Interviewer: What is the target?

Designer: A tail assembly protein, or possibly one domain of it.

Interviewer: The target's sequence is: MTTNSPVVVTMKDIRACKMCSGGTRDFFRRHNMDWSKFLAEGLPEEQFIATGDAMAMQVVNKARERHGR

The starting design, an 86-residue minibinder, is: SRMLIRRARRLIKRAGSSSVVIRIIRAFLRLVARGKRRTVKRLIRRAIRSVRRRGMRRVARKFKRIRRMKGDDFMEGLFNLVEELQ

This is the structural model for those sequences.
């Protein structure tokens, strides 16, 4: 069995949800999420989950699918 | 960050293909995320000369435009160029 790898959300997951870049940047600003770090290396799913936002959970679900979860 | 800067310089000397340019920009993204924006702006000038010498005029124009961008637009410009080249 493979070990539990961290789920990292990237721009691939944003695009899979068909979300616009303007809304995504605004979301990051509202929740004090590091846009630069996101573009450079992604962010852990926990940051998205912590927002409590339904659209953030859609993105997390896409990231989980990409990680085989 | 000193290792990333050296790596970026070495890659810039070899910039002759899209794959090498992608590696350069990925190093730039990491440096910007670590607060090294001014360093990256200086390295982009070197990258422009290198890719121009290799006939990559479209990439050189994009680097010139990106270098003048401010704030989050700069970071996003770098990211978008990577995606265009993939």
């Amino acid at each position: 069995m493979t070990t539990n790898s961290p789920v990292v959300v990237t721009m691939k997951d944003i695009r899979a949800c068909k979300m616009c870049s303007g809304g995504t940047r605004d979301f990051f600003r509202r929740h004090n999420m590091d846009w630069s770090k996101f573009l450079a290396e992604g962010l852990p799913e926990e940051q998205f989950i912590a927002t409590g936002d339904a659209m953030a959970m859609q993105v997390v679900n896409k990231a989980r699918e990409r990680h085989g979860r | 960050s000193r290792m990333l800067i050296r790596r970026a310089r070495r890659l810039i000397k070899r910039a002759g293909s899209s794959s090498v340019v992608i590696r350069i920009i990925r190093a730039f993204l990491r440096l910007v995320a670590r607060g090294k924006r001014r360093t990256v702006k200086r390295l982009i000038r070197r990258a422009i000369r290198s890719v121009r010498r290799r006939g990559m005029r479209r990439v050189a124009r994009k680097f010139k435009r990106i270098r003048r961008m401010k704030g989050d637009d700069f970071m996003e410009g770098l990211f978008n160029l990577v995606e265009e080249l993939q």

Where is the site?

Designer: On target helices, where Arg15, Arg25 and Arg29 offer positive charge and Met11, Trp35, Leu39 and Ala40 offer nonpolar surface. The binder meets it mainly with helix 5. All structures and binding outcomes here are computed, not measured.

Interviewer: The first round is S19A, in binder helix 2, where Ser19 has no lasting target contact. Is predicted binding tighter or looser?

Designer: Neither, so the starting design remains the current lead. Alanine makes no lasting contact either.

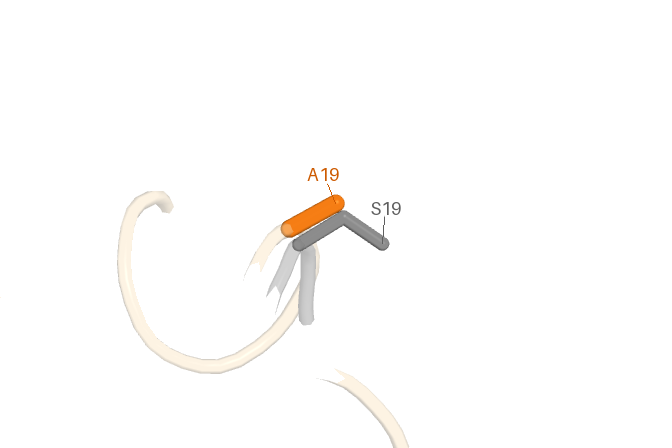
S19A, with no target residue near enough to draw; close-ups show old side chains gray, new ones orange and target residues blue. The close-ups each come from a single predicted structure, whose polar contacts are dashed; some don't hold up in repeat predictions, and the text doesn't count them.

Interviewer: Next come A33T and M75Y. Ala33, in helix 2, grazes the target's Ser36, Lys37 and Ala40, while Met75, in helix 5, rests against its Ser36 and Leu39. What happens to predicted binding strength?

Designer: It decreases, and no reliable pose emerges. Both side chains grow, so crowding is plausible, but neither can be singled out.

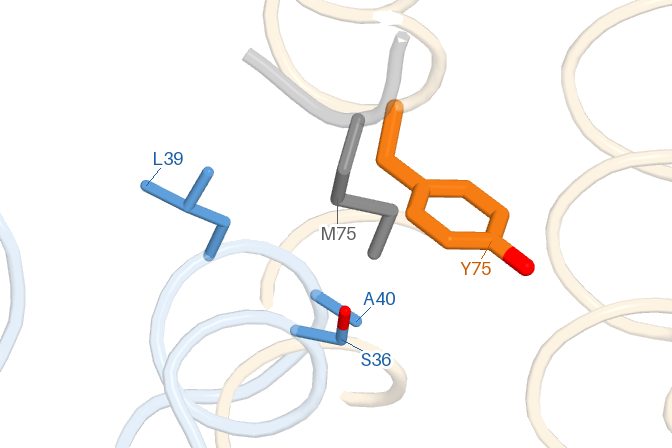
M75Y laid onto the earlier pose, by target Ser36, Leu39 and Ala40.

Interviewer: E76R replaces a helix 5 glutamate that forms a salt bridge with the target's Arg25. Where does it rank in the predictions?

Designer: Below the current lead, with its placement uncertain. Reversing the charge probably turns attraction into repulsion.

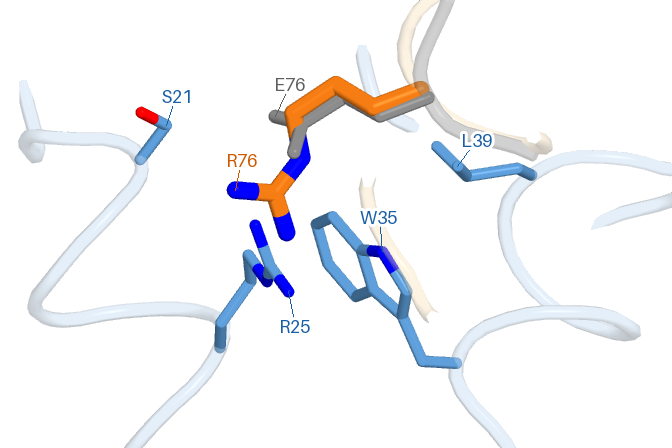
E76R laid onto the earlier pose, by target Ser21, Arg25, Trp35 and Leu39.

Interviewer: Does E76I, at that same bridge, enhance predicted binding?

Designer: No, it diminishes it, and the docking is unreliable. Isoleucine is uncharged, so repulsion alone cannot explain this position; losing the acid seems enough.

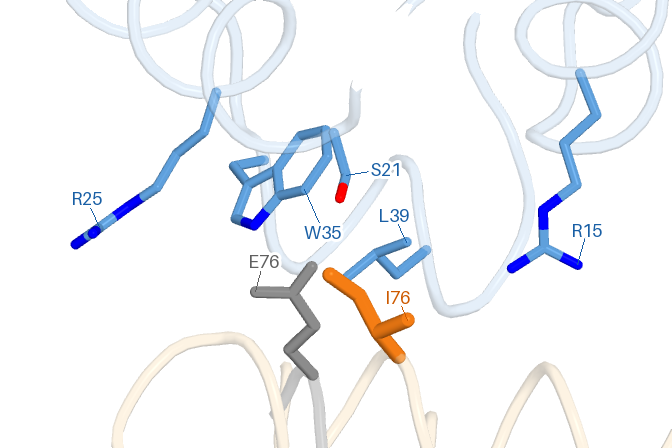
E76I, with target Arg15, Ser21, Arg25, Trp35 and Leu39.

Interviewer: Asp73, also in helix 5, bridges to the target's Arg25 too. Would D73I be a predicted gain or loss?

Designer: A loss, without a dependable pose. A hydrocarbon cannot pair with arginine's charge, and the neighboring acids apparently cannot compensate.

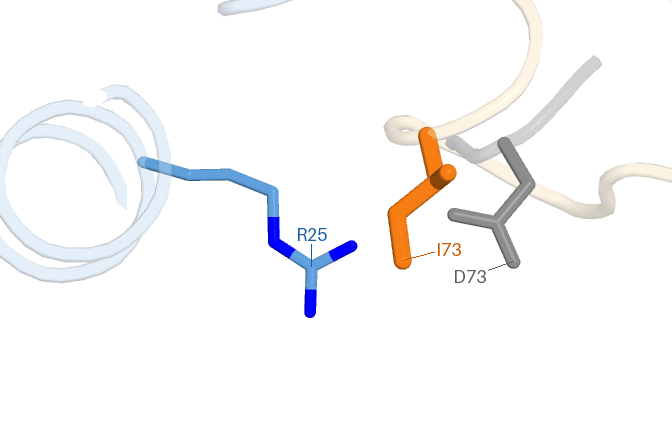
D73I, with target Arg25.

Interviewer: E76Q swaps the glutamate facing the target's Arg25 for its amide. Tighter or looser in the model?

Designer: Looser, with no trustworthy pose. Glutamine keeps the size and can hydrogen-bond, which points to the negative charge as what matters.

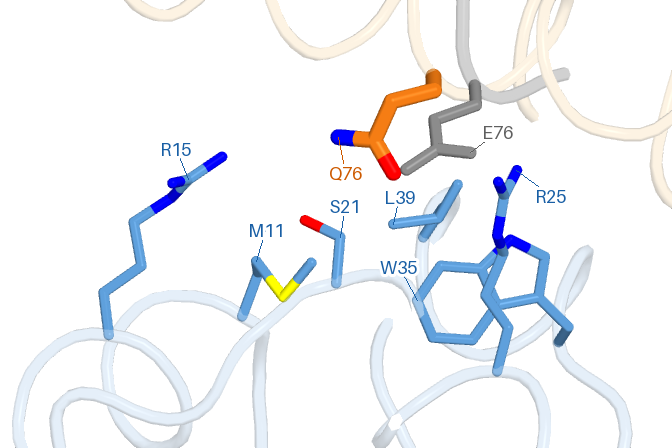
E76Q, with target Met11, Arg15, Ser21, Arg25, Trp35 and Leu39.

Interviewer: Now A33K with E83Q. Ala33 brushes the target's Ser36, Lys37 and Ala40, and Glu83, in helix 5, forms a salt bridge with its Arg15. What is the expected impact?

Designer: Binding weakens, and the pose is uncertain. Either the lysine placed near the target's Lys37 or the lost acid could be responsible.

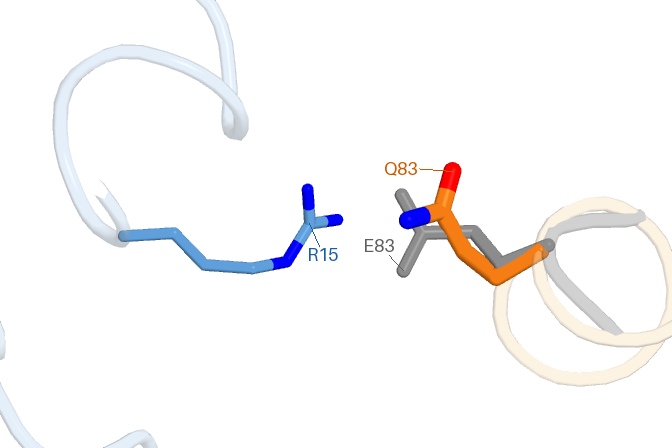
E83Q laid onto the earlier pose, by target Arg15.

Interviewer: How does E83K rank, changing only the partner of the target's Arg15?

Designer: Below the current lead in predicted binding, with no settled placement. Lysine presumably repels the arginine that glutamate attracts.

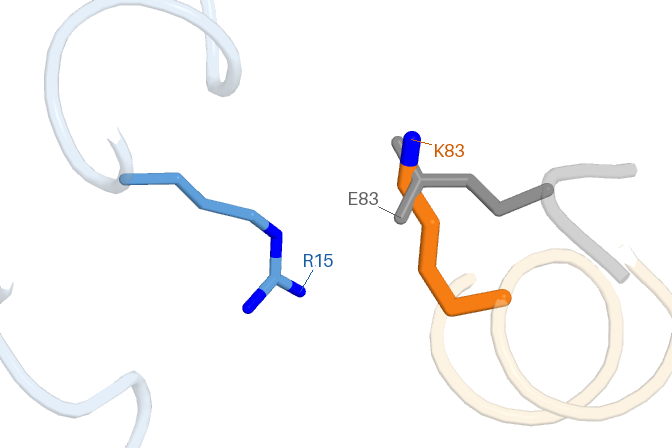
E83K, with target Arg15.

Interviewer: Does E83T, at the same salt bridge, improve computed binding?

Designer: No, it reduces it, leaving the arrangement in doubt. Threonine is short, neutral and less suited to helices, so it probably cannot replace that pairing.

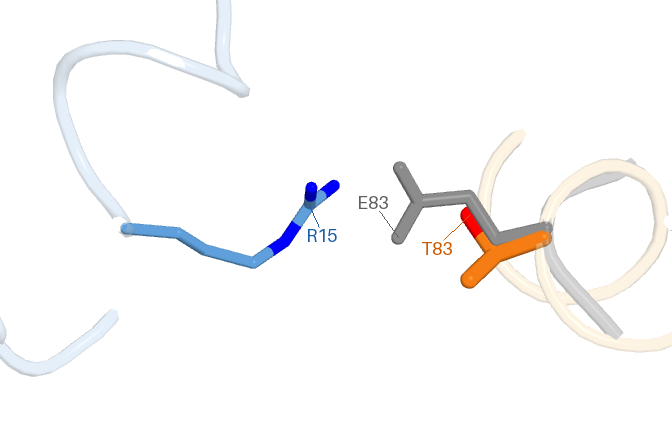
E83T laid onto the earlier pose, by target Arg15.

Interviewer: This round combines D73S and F79G. Asp73 pairs with the target's Arg25, and Phe79, in helix 5, lies against its Met11 and Leu39. A predicted gain or loss?

Designer: A loss, with no credible pose. A charge and an aromatic ring disappear together, so their shares are unknown.

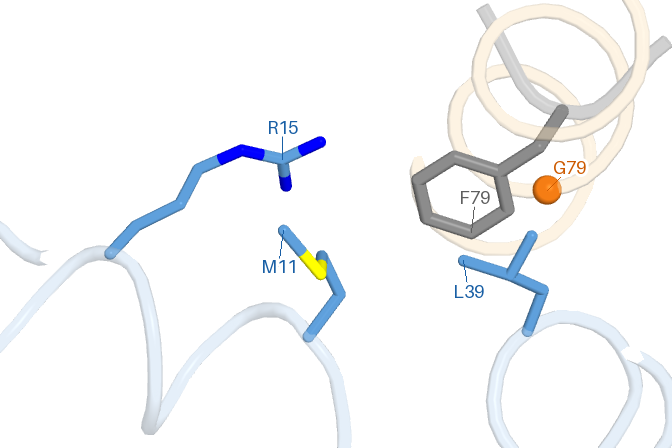
F79G, with target Met11, Arg15 and Leu39.

Interviewer: D73N and E76G change acids that both bridge to the target's Arg25. Is the modelled complex tighter or looser?

Designer: Looser, and it cannot be placed reliably. That fits the single substitutions at these positions, though glycine may also destabilize the helix.

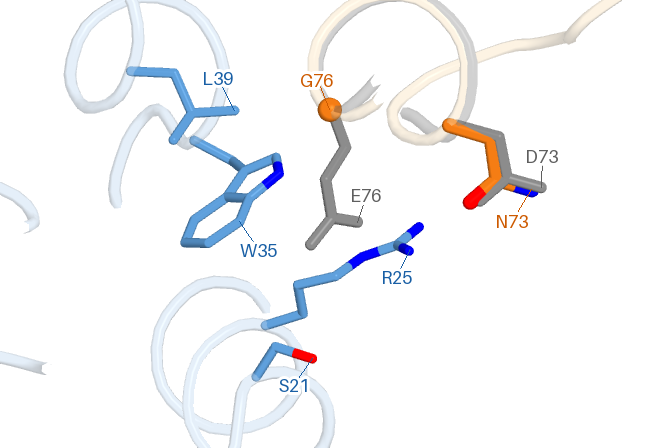
D73N and E76G laid onto the earlier pose, by target Ser21, Arg25, Trp35 and Leu39.

Interviewer: What do D73G and M75F do to predicted strength? Asp73 meets the target's Arg25, and Met75 its Ser36 and Leu39.

Designer: It falls, with the docking unresolved. Losing the acid could suffice, so this says little about phenylalanine itself.

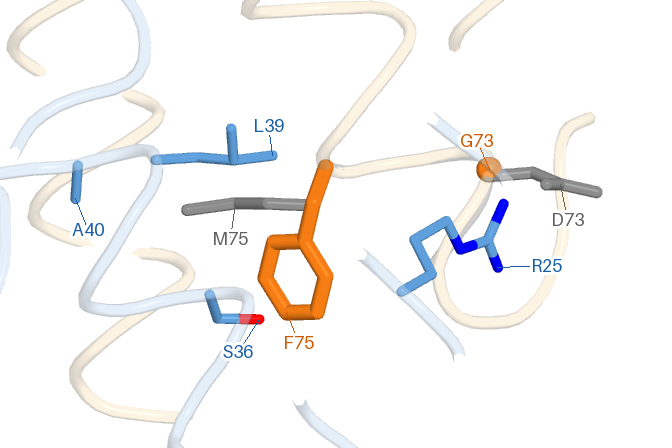
D73G and M75F laid onto the earlier pose, by target Arg25, Ser36, Leu39 and Ala40.

Interviewer: E83D shortens the acid paired with the target's Arg15. Where do the predictions place it?

Designer: Below the current lead, again without a reliable pose. The charge survives, so reach probably matters too: aspartate is one carbon shorter.

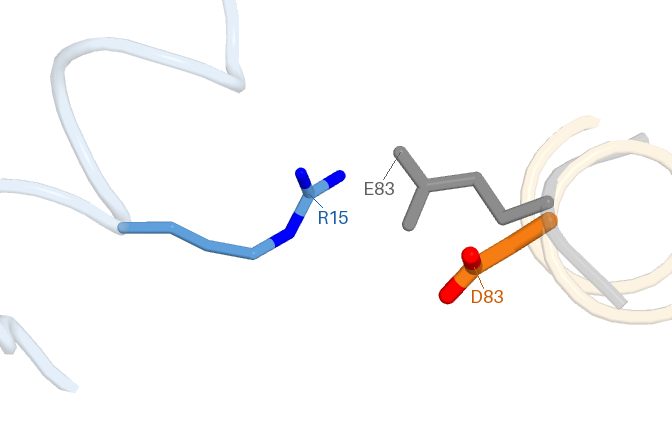
E83D laid onto the earlier pose, by target Arg15.

Interviewer: M75G removes the side chain resting on the target's Ser36 and Leu39. Is predicted binding enhanced?

Designer: Yes, greatly, and this becomes the current lead. Gly75 only grazes Leu39, so added contact there is not the explanation. Methionine may be too bulky to let the helix settle against the target.

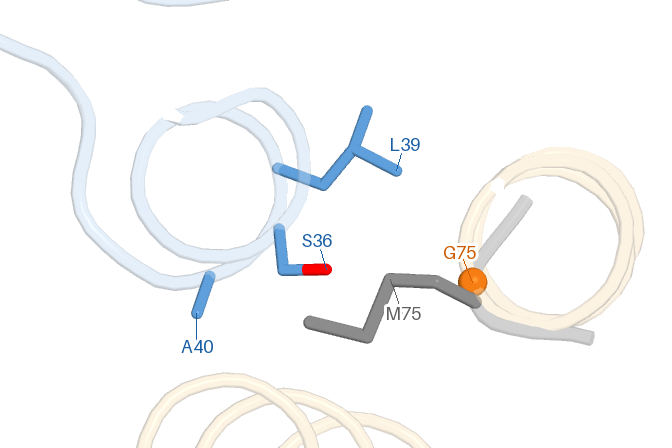
M75G, with target Ser36, Leu39 and Ala40.

Interviewer: On that background, F79Y adds a hydroxyl to the ring touching the target's Met11 and Leu39. Gain or loss in the model?

Designer: A gain, and it joins M75G in the current lead. Tyr79 touches the same residues, so the contacts don't explain it. The hydroxyl might suit a partly exposed edge.

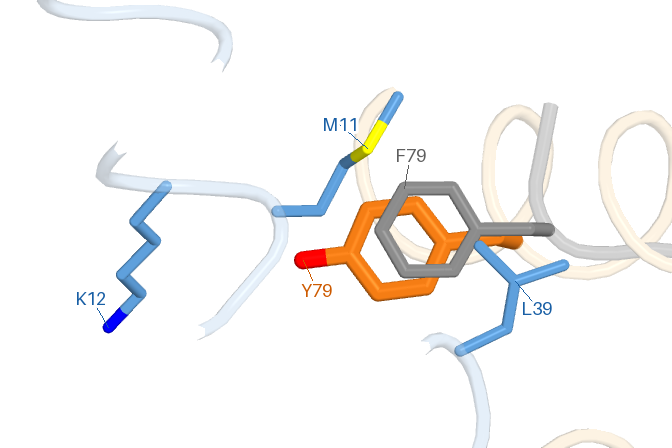
F79Y, with target Met11, Lys12 and Leu39.

Interviewer: D72E lengthens a helix 5 acid. Asp72 bridges to the target's Arg25 in the starting design, but in the current lead it simply nestles against Arg25 and Trp35. Tighter or looser, as predicted?

Designer: About the same, so it is not kept. Glu72 retains that packing and forms salt bridges with the target's Arg25 and Arg29. The cost of stripping water from the charges may offset their attraction.

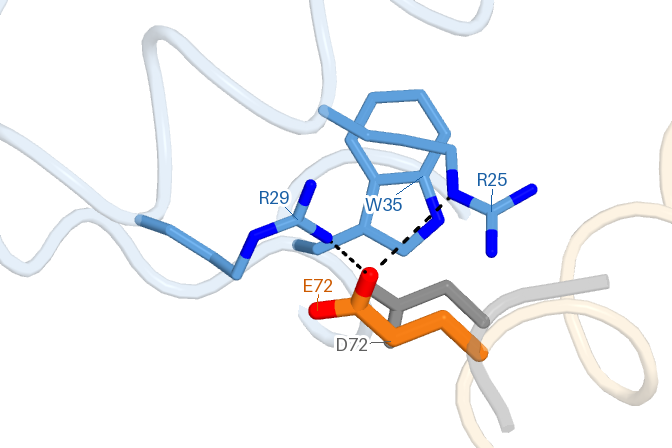
D72E, with target Arg25, Arg29 and Trp35.

Interviewer: K36Q alters a binder loop lysine with no persistent target contact. What is the impact?

Designer: Predicted strength is essentially unaffected, and the current lead stands. Glutamine stays clear of the target too, which probably explains it.

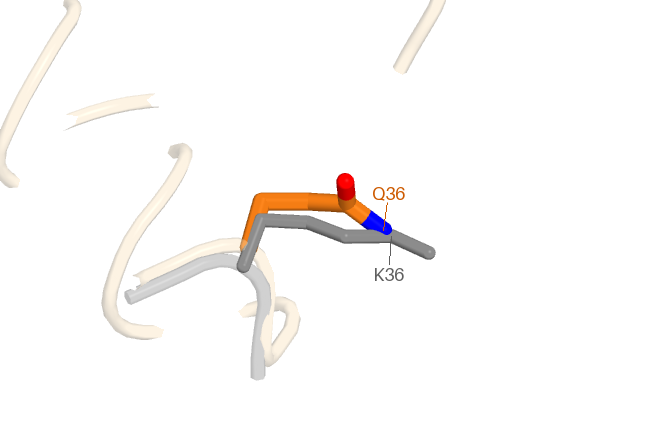
K36Q, with no target residue near enough to draw.

Interviewer: Now D72E comes with G75P. Asp72 lies against the target's Arg25 and Trp35, and Gly75 skims its Leu39. How does the pair rank?

Designer: Above the current lead in predicted binding, and both are kept. Glu72 again bridges to Arg25 and Arg29, while Pro75 packs against Leu39. Since D72E alone changes little, proline seems to make the difference, though it may need the glutamate. Its compact, rigid ring plausibly restores contact without methionine's length.

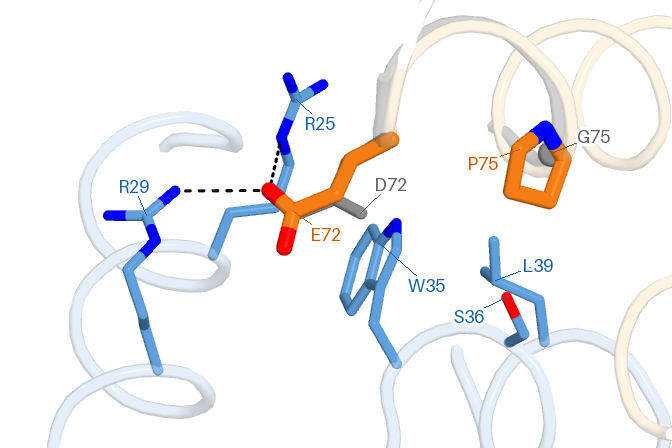
D72E and G75P, with target Arg25, Arg29, Trp35, Ser36 and Leu39.

Interviewer: Which design is best overall?

Designer: The one carrying D72E, M75P and F79Y relative to the start. It is predicted to bind far better, with a confidently modelled interface.

Its sequence is: SRMLIRRARRLIKRAGSSSVVIRIIRAFLRLVARGKRRTVKRLIRRAIRSVRRRGMRRVARKFKRIRRMKGEDFPEGLYNLVEELQ

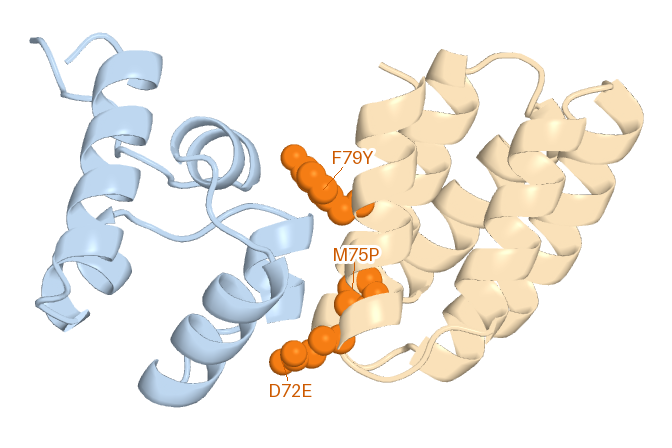
The final complex, with the target pale blue, the binder pale orange and side chains that differ from the start as orange spheres.

Interviewer: So what does this target want from a binder?

Designer: The predictions favor a helix presenting acids to the target's arginines. Binder Asp73 and Glu76 pair with Arg25, and Glu76 also hydrogen-bonds to Ser21 and lies against Trp35. Glu83 reaches Arg15, as does a hydrogen bond from Asn80. Glu72 engages Arg25 and Arg29, though it brings no clear benefit alone.

For packing, they favor a compact residue at binder position 75, ideally proline alongside Glu72, and tyrosine at 79 against the target's Met11 and Leu39. From helix 2, Leu29 and Ala33 rest on the target's Ala40 and Ser36.

They disfavor removing the charge at binder positions 73, 76 or 83, reversing it at 76 or 83, and shortening Glu83. Bulk at 75 looks unhelpful, as may bulk at 33, though larger residues at both appear only alongside other substitutions.